# Side-chain changes in a nanobody designed against a heavy-metal-associated domain

The target was a heavy-metal-associated domain-containing protein from *Neglectibacter*.

Target sequence: MFGKKDRQEIKIGINGMHCEMCSARMQKAFLDAKGVLKAEVSLSDKCADIVYDAGKISAKDLKNIVTETGYEPV

Starting nanobody (both chains numbered sequentially): QVKLEESGGGLVQAGGSLRLSCAASERPSSIYAMAWFRQAPGAEREFVAVIDWKTDLAYYADSVKGRFTISRDNAKVTVYLQMNNLKREDTAVYFCAVATSPEAGFAPEDYDYWGQGTQVTVSS

Predicted complex (target, then binder):
């Protein structure tokens, strides 16, 4: 049995997304990251709902992904 | 400086097709999107289509959905616009543009580099 999963959920506010291109790009960036299990980015709510394996990726890492994508975590 | 060269414009009868191409002279240090805009005489430049360079997803103005298809060749830093079922209202100068900002969307001011434009004229 490889690895236990430490599944956590987080909601991250995001500033700088102005259109569906932005939210789609943000969602792809989360889903490409190892340890992210689900990511739903809402343009209208200006946030992302993320399910992740805390053994592989931290909440800080997830916020860094927002910054690296070019947006601002709140 | 990145230079954009459009080609493929011309005169075509209504209902016809054209394929536009736009090649960048060199890869921008950061590329987020390549887009087509158009401008008819006396009008403002309007969005036609864009392809997101990070996701490879395409987005279209409502007026061209189902008739136009944007595609790309990443290795050549080239974007294409296949225009089918052309209408007189499609007559315009078509401009290729590149965005280097992740906040870029559908407005001309979101784009940093522009081609000189290629004329498309649709006759009836």
């Amino acid at each position: 049995m490889f690895g236990k999963k430490d599944r956590q959920e987080i909601k991250i506010g995001i500033n700088g997304m102005h259109c569906e291109m932005c939210s789609a790009r943000m969602q792809k960036a989360f889903l490409d990251a190892k340890g992210v299990l689900k990511a739903e980015v809402s343009l209208s709510d200006k946030c992302a709902d993320i399910v992740y394996d805390a053994g592989k990726i931290s909440a800080k890492d997830l916020k860094n992904i927002v910054t690296e994508t070019g947006y601002e975590p709140v | 400086q990145v230079k954009l060269e459009e080609s493929g414009g011309g005169l075509v009868q209504a209902g016809g097709s054209l394929r536009l191409s736009c090649a960048a002279s060199e890869r921008p240090s950061s590329i987020y999107a390549m887009a087509w805009f158009r401008q008819a005489p006396g009008a403002e430049r309007e969005f036609v289509a864009v392809i997101d360079w990070k996701t490879d997803l395409a987005y279209y103005a409502d007026s061209v959905k189902g008739r136009f298809t944007i595609s790309r060749d990443n290795a050549k830093v080239t974007v294409y616009l296949q225009m089918n079922n052309l209408k007189r209202e499609d007559t315009a100068v078509y401009f290729c543009a590149v965005a280097t900002s992740p906040e870029a969307g559908f407005a001309p001011e979101d784009y940093d580099y522009w081609g000189q434009g290629t004329q498309v004229t649709v006759s009836s």

All structures and effects on binding were computed, not measured, and reflect how a structure prediction model judged each interface.

## 1. Aspartate 52 to threonine

Changing the nanobody's aspartate 52 to threonine lowered the predicted affinity. In CDR2 of the starting design, Asp52 lay against the target's Met21 and formed a salt bridge with Arg25 on the same helix. Threonine is neutral and cannot supply that charge pairing, which may be why the model could not place the mutant reliably.

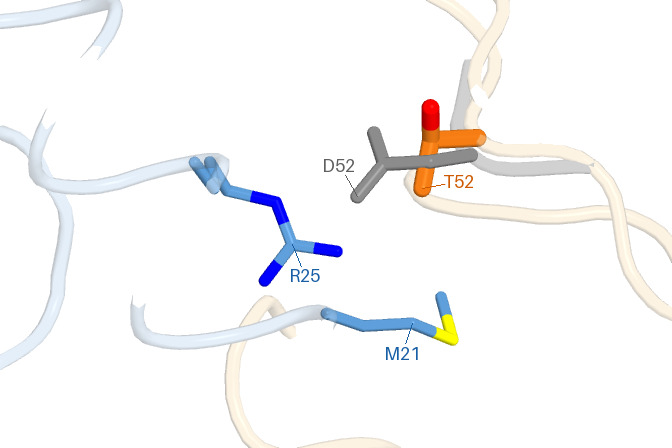
Aspartate 52 to threonine, overlaid on the earlier pose near Met21 and Arg25, with the old side chain gray, the new one orange and target residues blue. Only one of the repeated predictions is pictured each time, with dashes for its possible hydrogen bonds; the text goes by what most predictions agree on, which may be fewer bonds.

## 2. Tyrosine 59 to asparagine

With tyrosine 59 changed to asparagine, the nanobody was less likely to bind, by the model. This CDR2 tyrosine had rested against the target's Glu20 and Met21, and without it the docking became uncertain. A small amide probably could not replace the broad surface of the ring.

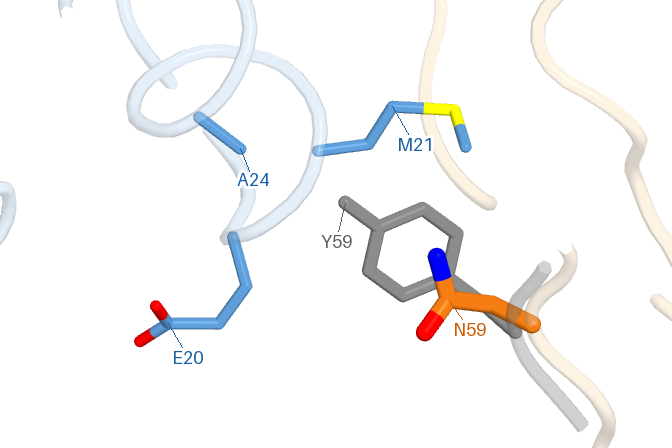
Tyrosine 59 to asparagine, beside the target's Glu20, Met21 and Ala24.

## 3. Tyrosine 59 to isoleucine and phenylalanine 106 to glutamate

The mutant combining tyrosine 59 to isoleucine with phenylalanine 106 to glutamate came out behind in the prediction. Tyr59 and the CDR3 residue Phe106 had both touched the target's Met21, so this methionine lost two aromatic neighbours and may have faced a charge instead. No dependable arrangement emerged, and the effects of the two changes could not be separated.

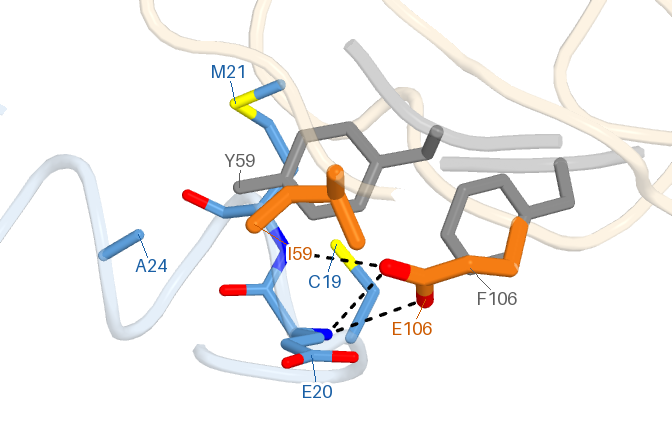
Tyrosine 59 to isoleucine and phenylalanine 106 to glutamate, with the target's Cys19, Glu20, Met21 and Ala24.

## 4. Lysine 54 to phenylalanine

Changing lysine 54 to phenylalanine was expected to help, and this mutant became the best design so far. In CDR2, Lys54 had met only the target's Arg25, whereas Phe54 extended along the helix to Lys28 and Ala29 as well. The change plausibly removed repulsion between positive charges while laying a ring against the hydrocarbon portions of these side chains.

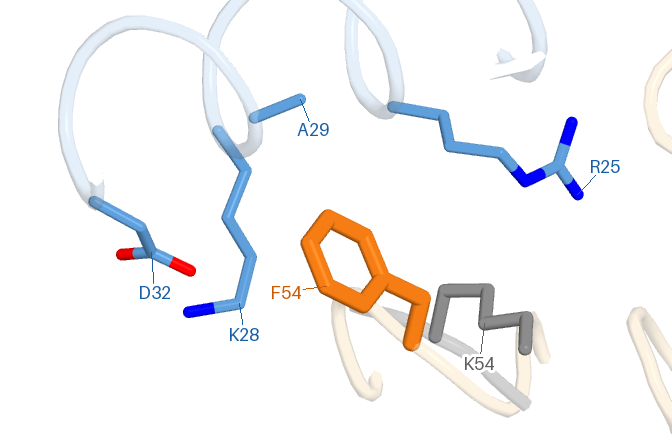
Lysine 54 to phenylalanine, near the target's Arg25, Lys28, Ala29 and Asp32.

## 5. Aspartate 52 to glutamate

Predicted affinity fell sharply when aspartate 52 was changed to glutamate in the Phe54 design. The model lost confidence in the complex even though the negative charge was preserved. An extra methylene may have put the carboxylate in the wrong place for the target's Arg25, or crowded Met21.

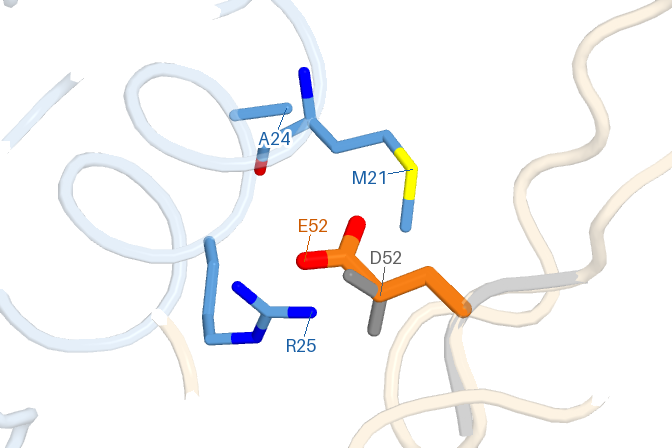
Aspartate 52 to glutamate, superimposed on the earlier pose with the target's Met21, Ala24 and Arg25.

## 6. Proline 102 to glutamate

The change of proline 102 to glutamate left the nanobody far behind in the prediction. Pro102, in CDR3, had hydrogen-bonded through its backbone to the target's Arg25 and Tyr71 while nestling against the loop residues Gly70 and Tyr71. The mutant had no trustworthy placement, perhaps because a long, charged side chain could not fit where the backbone approached so closely.

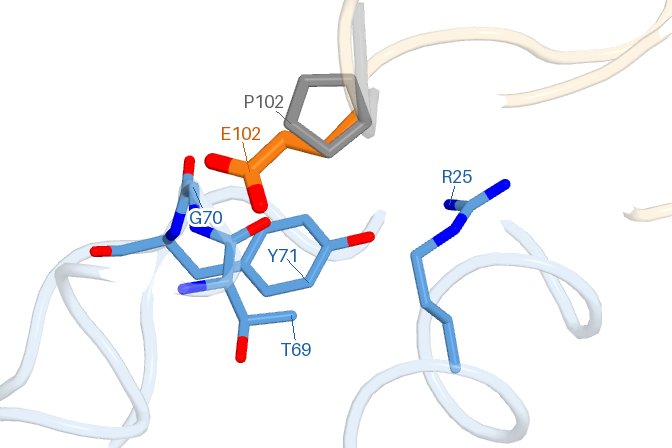
Proline 102 to glutamate, laid over the earlier pose beside the target's Arg25, Thr69, Gly70 and Tyr71.

## 7. Phenylalanine 106 to glycine

Changing phenylalanine 106 to glycine was expected to hurt badly. In the best design so far, the ring lay against the target's Glu20 and Met21. Glycine offered no side chain to cover them and may also have loosened CDR3, either of which could explain why the model found no convincing fit.

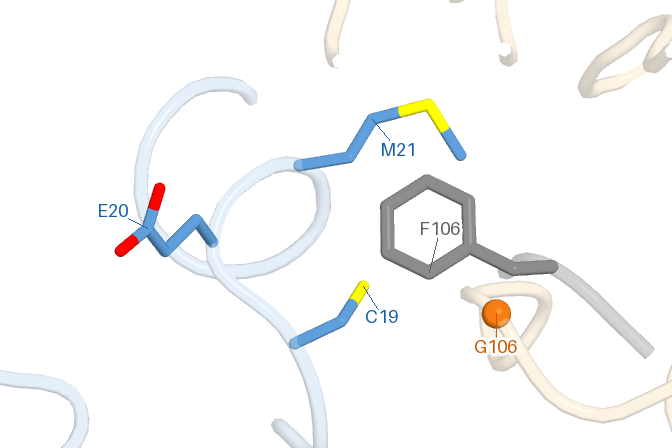
Phenylalanine 106 to glycine, near the target's Cys19, Glu20 and Met21.

## 8. Aspartate 52 to serine

The aspartate 52 to serine mutant was much less likely to bind, by the model. Its position on the target was unresolved. Serine is small and polar but, like threonine, uncharged, so a hydroxyl was apparently no substitute for the salt bridge to the target's Arg25.

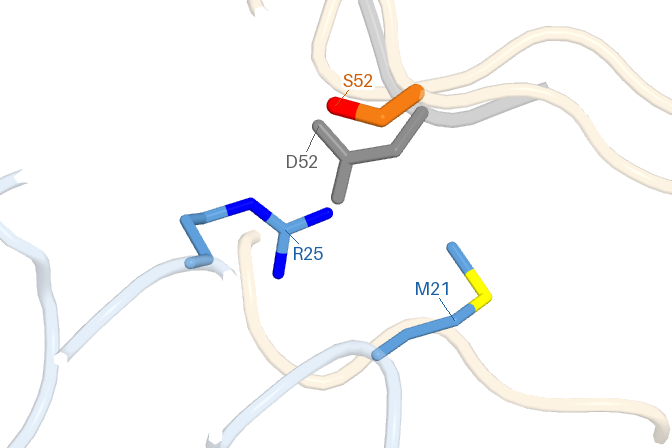
Aspartate 52 to serine, overlaid on the earlier pose with the target's Met21 and Arg25.

## 9. Aspartate 52 to tyrosine

Changing aspartate 52 to tyrosine gave a far lower predicted affinity. The bulky ring removed the charge that had paired with the target's Arg25, and the docking was again unreliable. Taken together, the substitutions here suggested a need for both a negative charge and a short side chain.

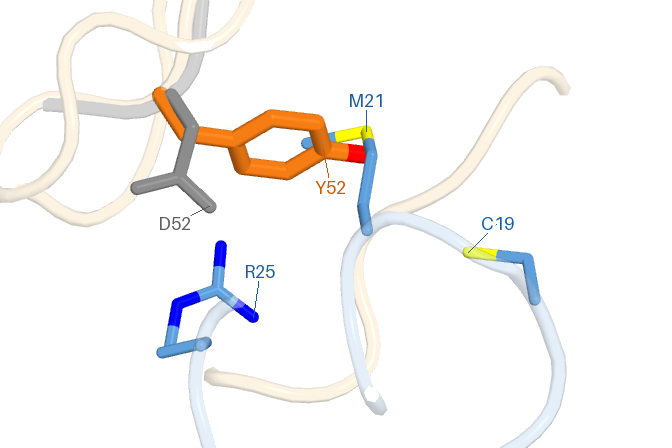
Aspartate 52 to tyrosine, placed on the earlier pose near the target's Cys19, Met21 and Arg25.

## 10. Phenylalanine 106 to threonine

With phenylalanine 106 changed to threonine, the design came out far behind in the prediction. The model could not settle on a binding geometry. As with glycine, the likely problem was too little side chain to reach across the target's Glu20 and Met21 as the ring had done.

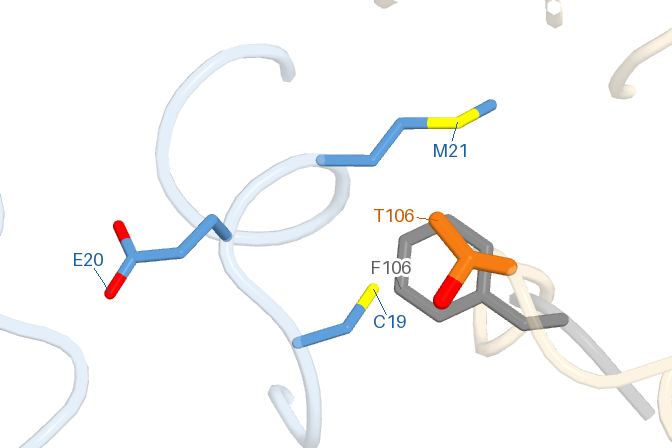
Phenylalanine 106 to threonine, beside the target's Cys19, Glu20 and Met21.

## 11. Phenylalanine 54 to glutamine and proline 102 to tyrosine

Together, phenylalanine 54 to glutamine and proline 102 to tyrosine made binding much less likely, by the model. The first change removed the ring lying along the target's Arg25, Lys28 and Ala29, and the second introduced bulk where proline had sat close to Gly70 and Tyr71. Either or both could have caused the poorly defined complex that resulted.

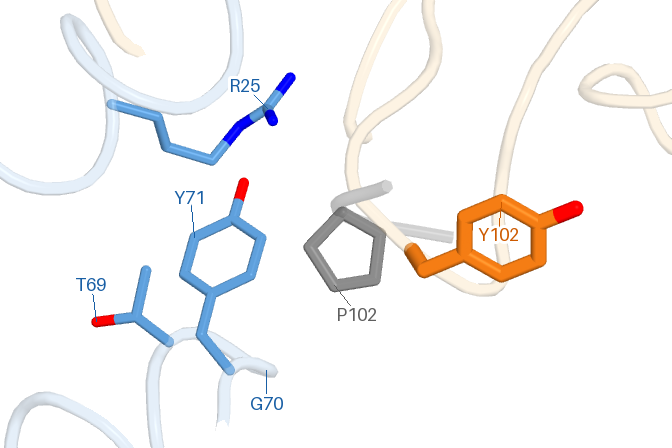
Proline 102 to tyrosine, superimposed on the earlier pose with the target's Arg25, Thr69, Gly70 and Tyr71.

## 12. Glutamate 103 to arginine

Changing glutamate 103 to arginine raised the predicted affinity, and the mutant took over as the best design so far. In CDR3, Glu103 had touched the target's His18, whereas Arg103 leaned on Gly16 in the same loop. The long side chain may have suited this surface better, but no salt bridge appeared, and the contacts did not clearly explain the gain.

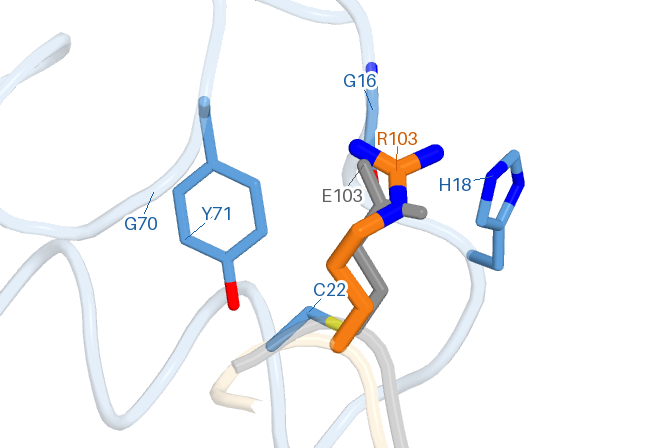
Glutamate 103 to arginine, among the target's Gly16, His18, Cys22, Gly70 and Tyr71.

## 13. Tyrosine 32 to isoleucine and phenylalanine 106 to tyrosine

The pairing of tyrosine 32 to isoleucine with phenylalanine 106 to tyrosine came out ahead in the prediction and was carried forward. In CDR1, Ile32 still touched the target's Arg25, though without the backbone hydrogen bond that Tyr32 had made. Tyr106 kept a ring on the target's Met21 and met Cys19 in place of Glu20.

Elsewhere, the nanobody's Arg103 gained contact with the target's Tyr71, and Asp52 shifted its nonpolar contact from Met21 to Arg25. Neither change was tested alone, so neither could be credited, but the result was consistent with a preference for an aromatic residue at position 106.

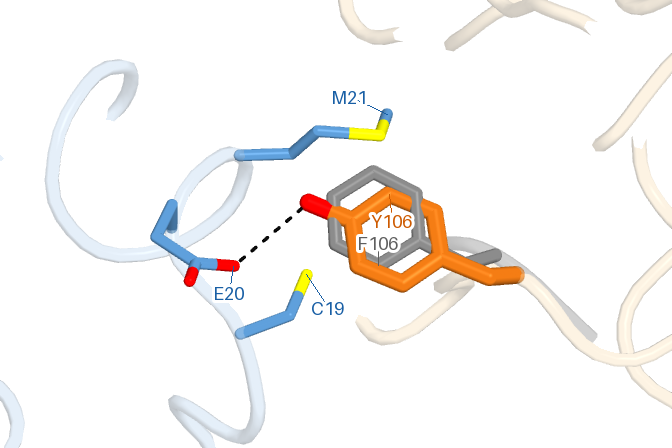
Phenylalanine 106 to tyrosine, with the target's Cys19, Glu20 and Met21.

## 14. Tyrosine 59 to lysine

Changing tyrosine 59 to lysine was expected to hurt greatly. Lys59 formed a salt bridge with the target's Glu20, and the nanobody's Asp52 regained contact with Met21, but the ring's coverage of Glu20 and Met21 was gone. An exposed ion pair competes with water and was probably worth less than that coverage, an interpretation that agreed with the asparagine result.

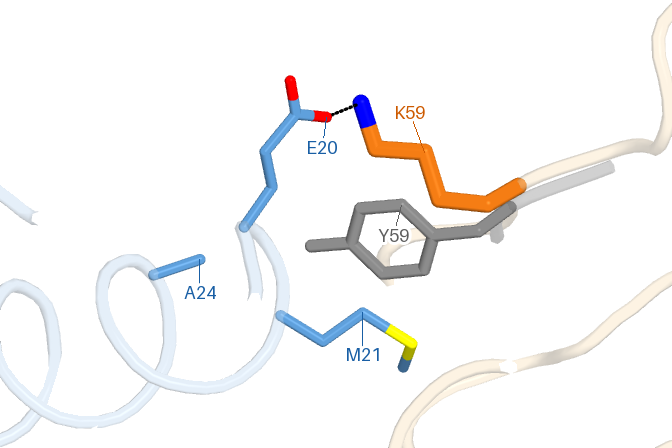
Tyrosine 59 to lysine, near the target's Glu20, Met21 and Ala24.

## 15. Alanine 33 to leucine

Predicted affinity was about the same after alanine 33 was changed to leucine, and the mutant was not retained. Ala33 in CDR1 had only grazed the target's Met21, while leucine made full contact. The nanobody's Pro102 also recovered a backbone hydrogen bond to the target's Arg25, whereas Asp52 lost its nonpolar contact with that arginine. There was apparently room for leucine, but no net benefit.

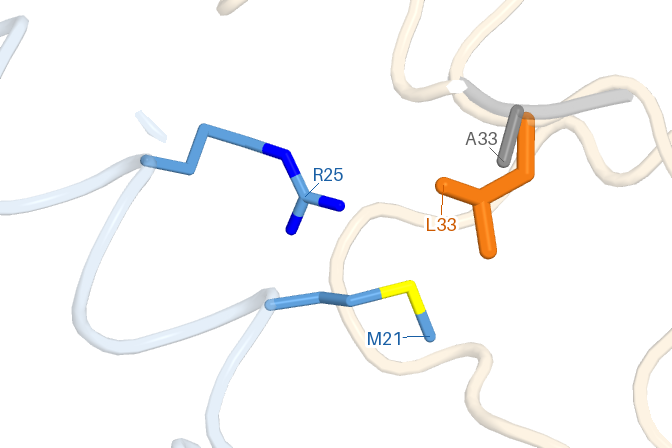
Alanine 33 to leucine, beside the target's Met21 and Arg25.

## 16. Changes at positions 31, 33, 57 and 102

A mutant combining isoleucine 31 to leucine, alanine 33 to leucine, leucine 57 to isoleucine and proline 102 to alanine was more likely to bind, by the model, and became the best design so far. Position 31 in CDR1 made no lasting contact before or after, and position 57 in CDR2 continued merely to brush the target's Ala24. Leu33 again met the target's Met21.

Pro102 had by then touched the target's Gly70 and hydrogen-bonded through its backbone to Tyr71. Ala102 kept both interactions, added a backbone bond to Arg25 and also lay against Tyr71. Meanwhile, the nanobody's Asp52 and Tyr106 lost nonpolar contacts with the target's Arg25 and Cys19, respectively. Since Leu33 alone had made little difference, a closer fit of Ala102 was a plausible contributor, but it was never isolated.

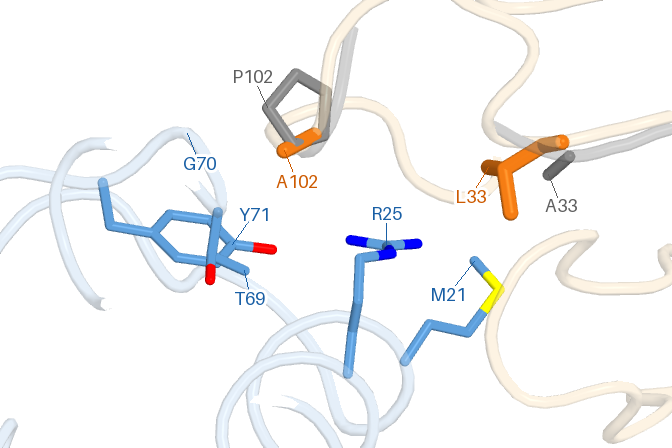
Proline 102 to alanine and alanine 33 to leucine, with the target's Met21, Arg25, Thr69, Gly70 and Tyr71.

## 17. Alanine 102 to asparagine

Changing alanine 102 to asparagine put the design behind in the prediction. Asn102 preserved alanine's contacts and added a hydrogen bond to the backbone of the target's Gly70, while the neighbouring Arg103 moved from the target's Tyr71 to His18. That shift, or the cost of stripping water from an amide, may have outweighed the new bond. Like glutamate, asparagine seemed too large or too polar for this site.

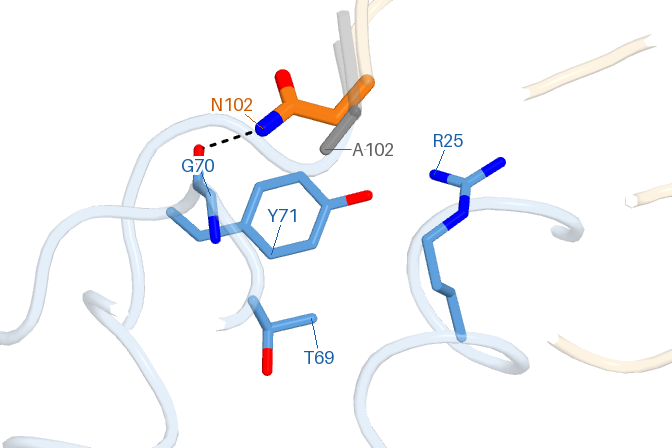
Alanine 102 to asparagine, near the target's Arg25, Thr69, Gly70 and Tyr71.

## 18. Phenylalanine 54 to isoleucine and glycine 105 to leucine

Predicted affinity was far lower with phenylalanine 54 changed to isoleucine and glycine 105 to leucine. Isoleucine lacked the flat ring that had spanned the target's Arg25, Lys28 and Ala29. Gly105 in CDR3 had just skimmed the target's Cys19 and Met21, where leucine might have clashed or distorted the nanobody's loop. The model gave no credible complex, and the loss could not be assigned to either change.

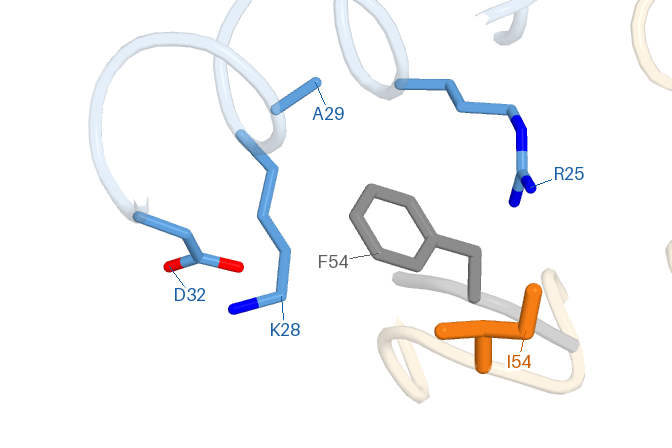
Phenylalanine 54 to isoleucine, beside the target's Arg25, Lys28, Ala29 and Asp32.

## The final design and the preferences of the target

The best design overall was mutant 16, which carried Leu31, Ile32, Leu33, Phe54, Ile57, Ala102, Arg103 and Tyr106. It came out far ahead of the starting nanobody in the prediction, with a confidently modelled interface.

Final sequence: QVKLEESGGGLVQAGGSLRLSCAASERPSSLILMAWFRQAPGAEREFVAVIDWFTDIAYYADSVKGRFTISRDNAKVTVYLQMNNLKREDTAVYFCAVATSARAGYAPEDYDYWGQGTQVTVSS

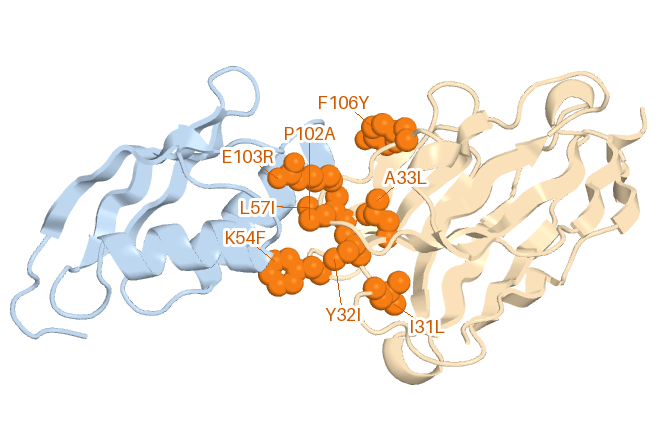
The final complex, with the target pale blue, the nanobody pale orange and side chains that differ from the start as orange spheres.

The predictions favored an interface built around the target's Met21 and Arg25. Met21 was surrounded by the nanobody's Leu33, Val50, Tyr59 and Tyr106, the last of which also hydrogen-bonded to the target's Glu20 in the final model. Aromatic rings were preferred at positions 59 and 106. Arg25 was best served by a salt bridge from Asp52, with Ile32, Phe54 and Thr55 alongside, and at position 54 a ring reaching the target's Lys28 and Ala29 did better than lysine.

Against the target's loops, the model favored a compact, nonpolar residue at position 102, whose backbone could bond to Arg25 and Tyr71, and arginine over glutamate at position 103. It argued against replacing Asp52, even with glutamate, against putting larger polar side chains at position 102, and against giving up the rings around Met21, even in exchange for a new salt bridge.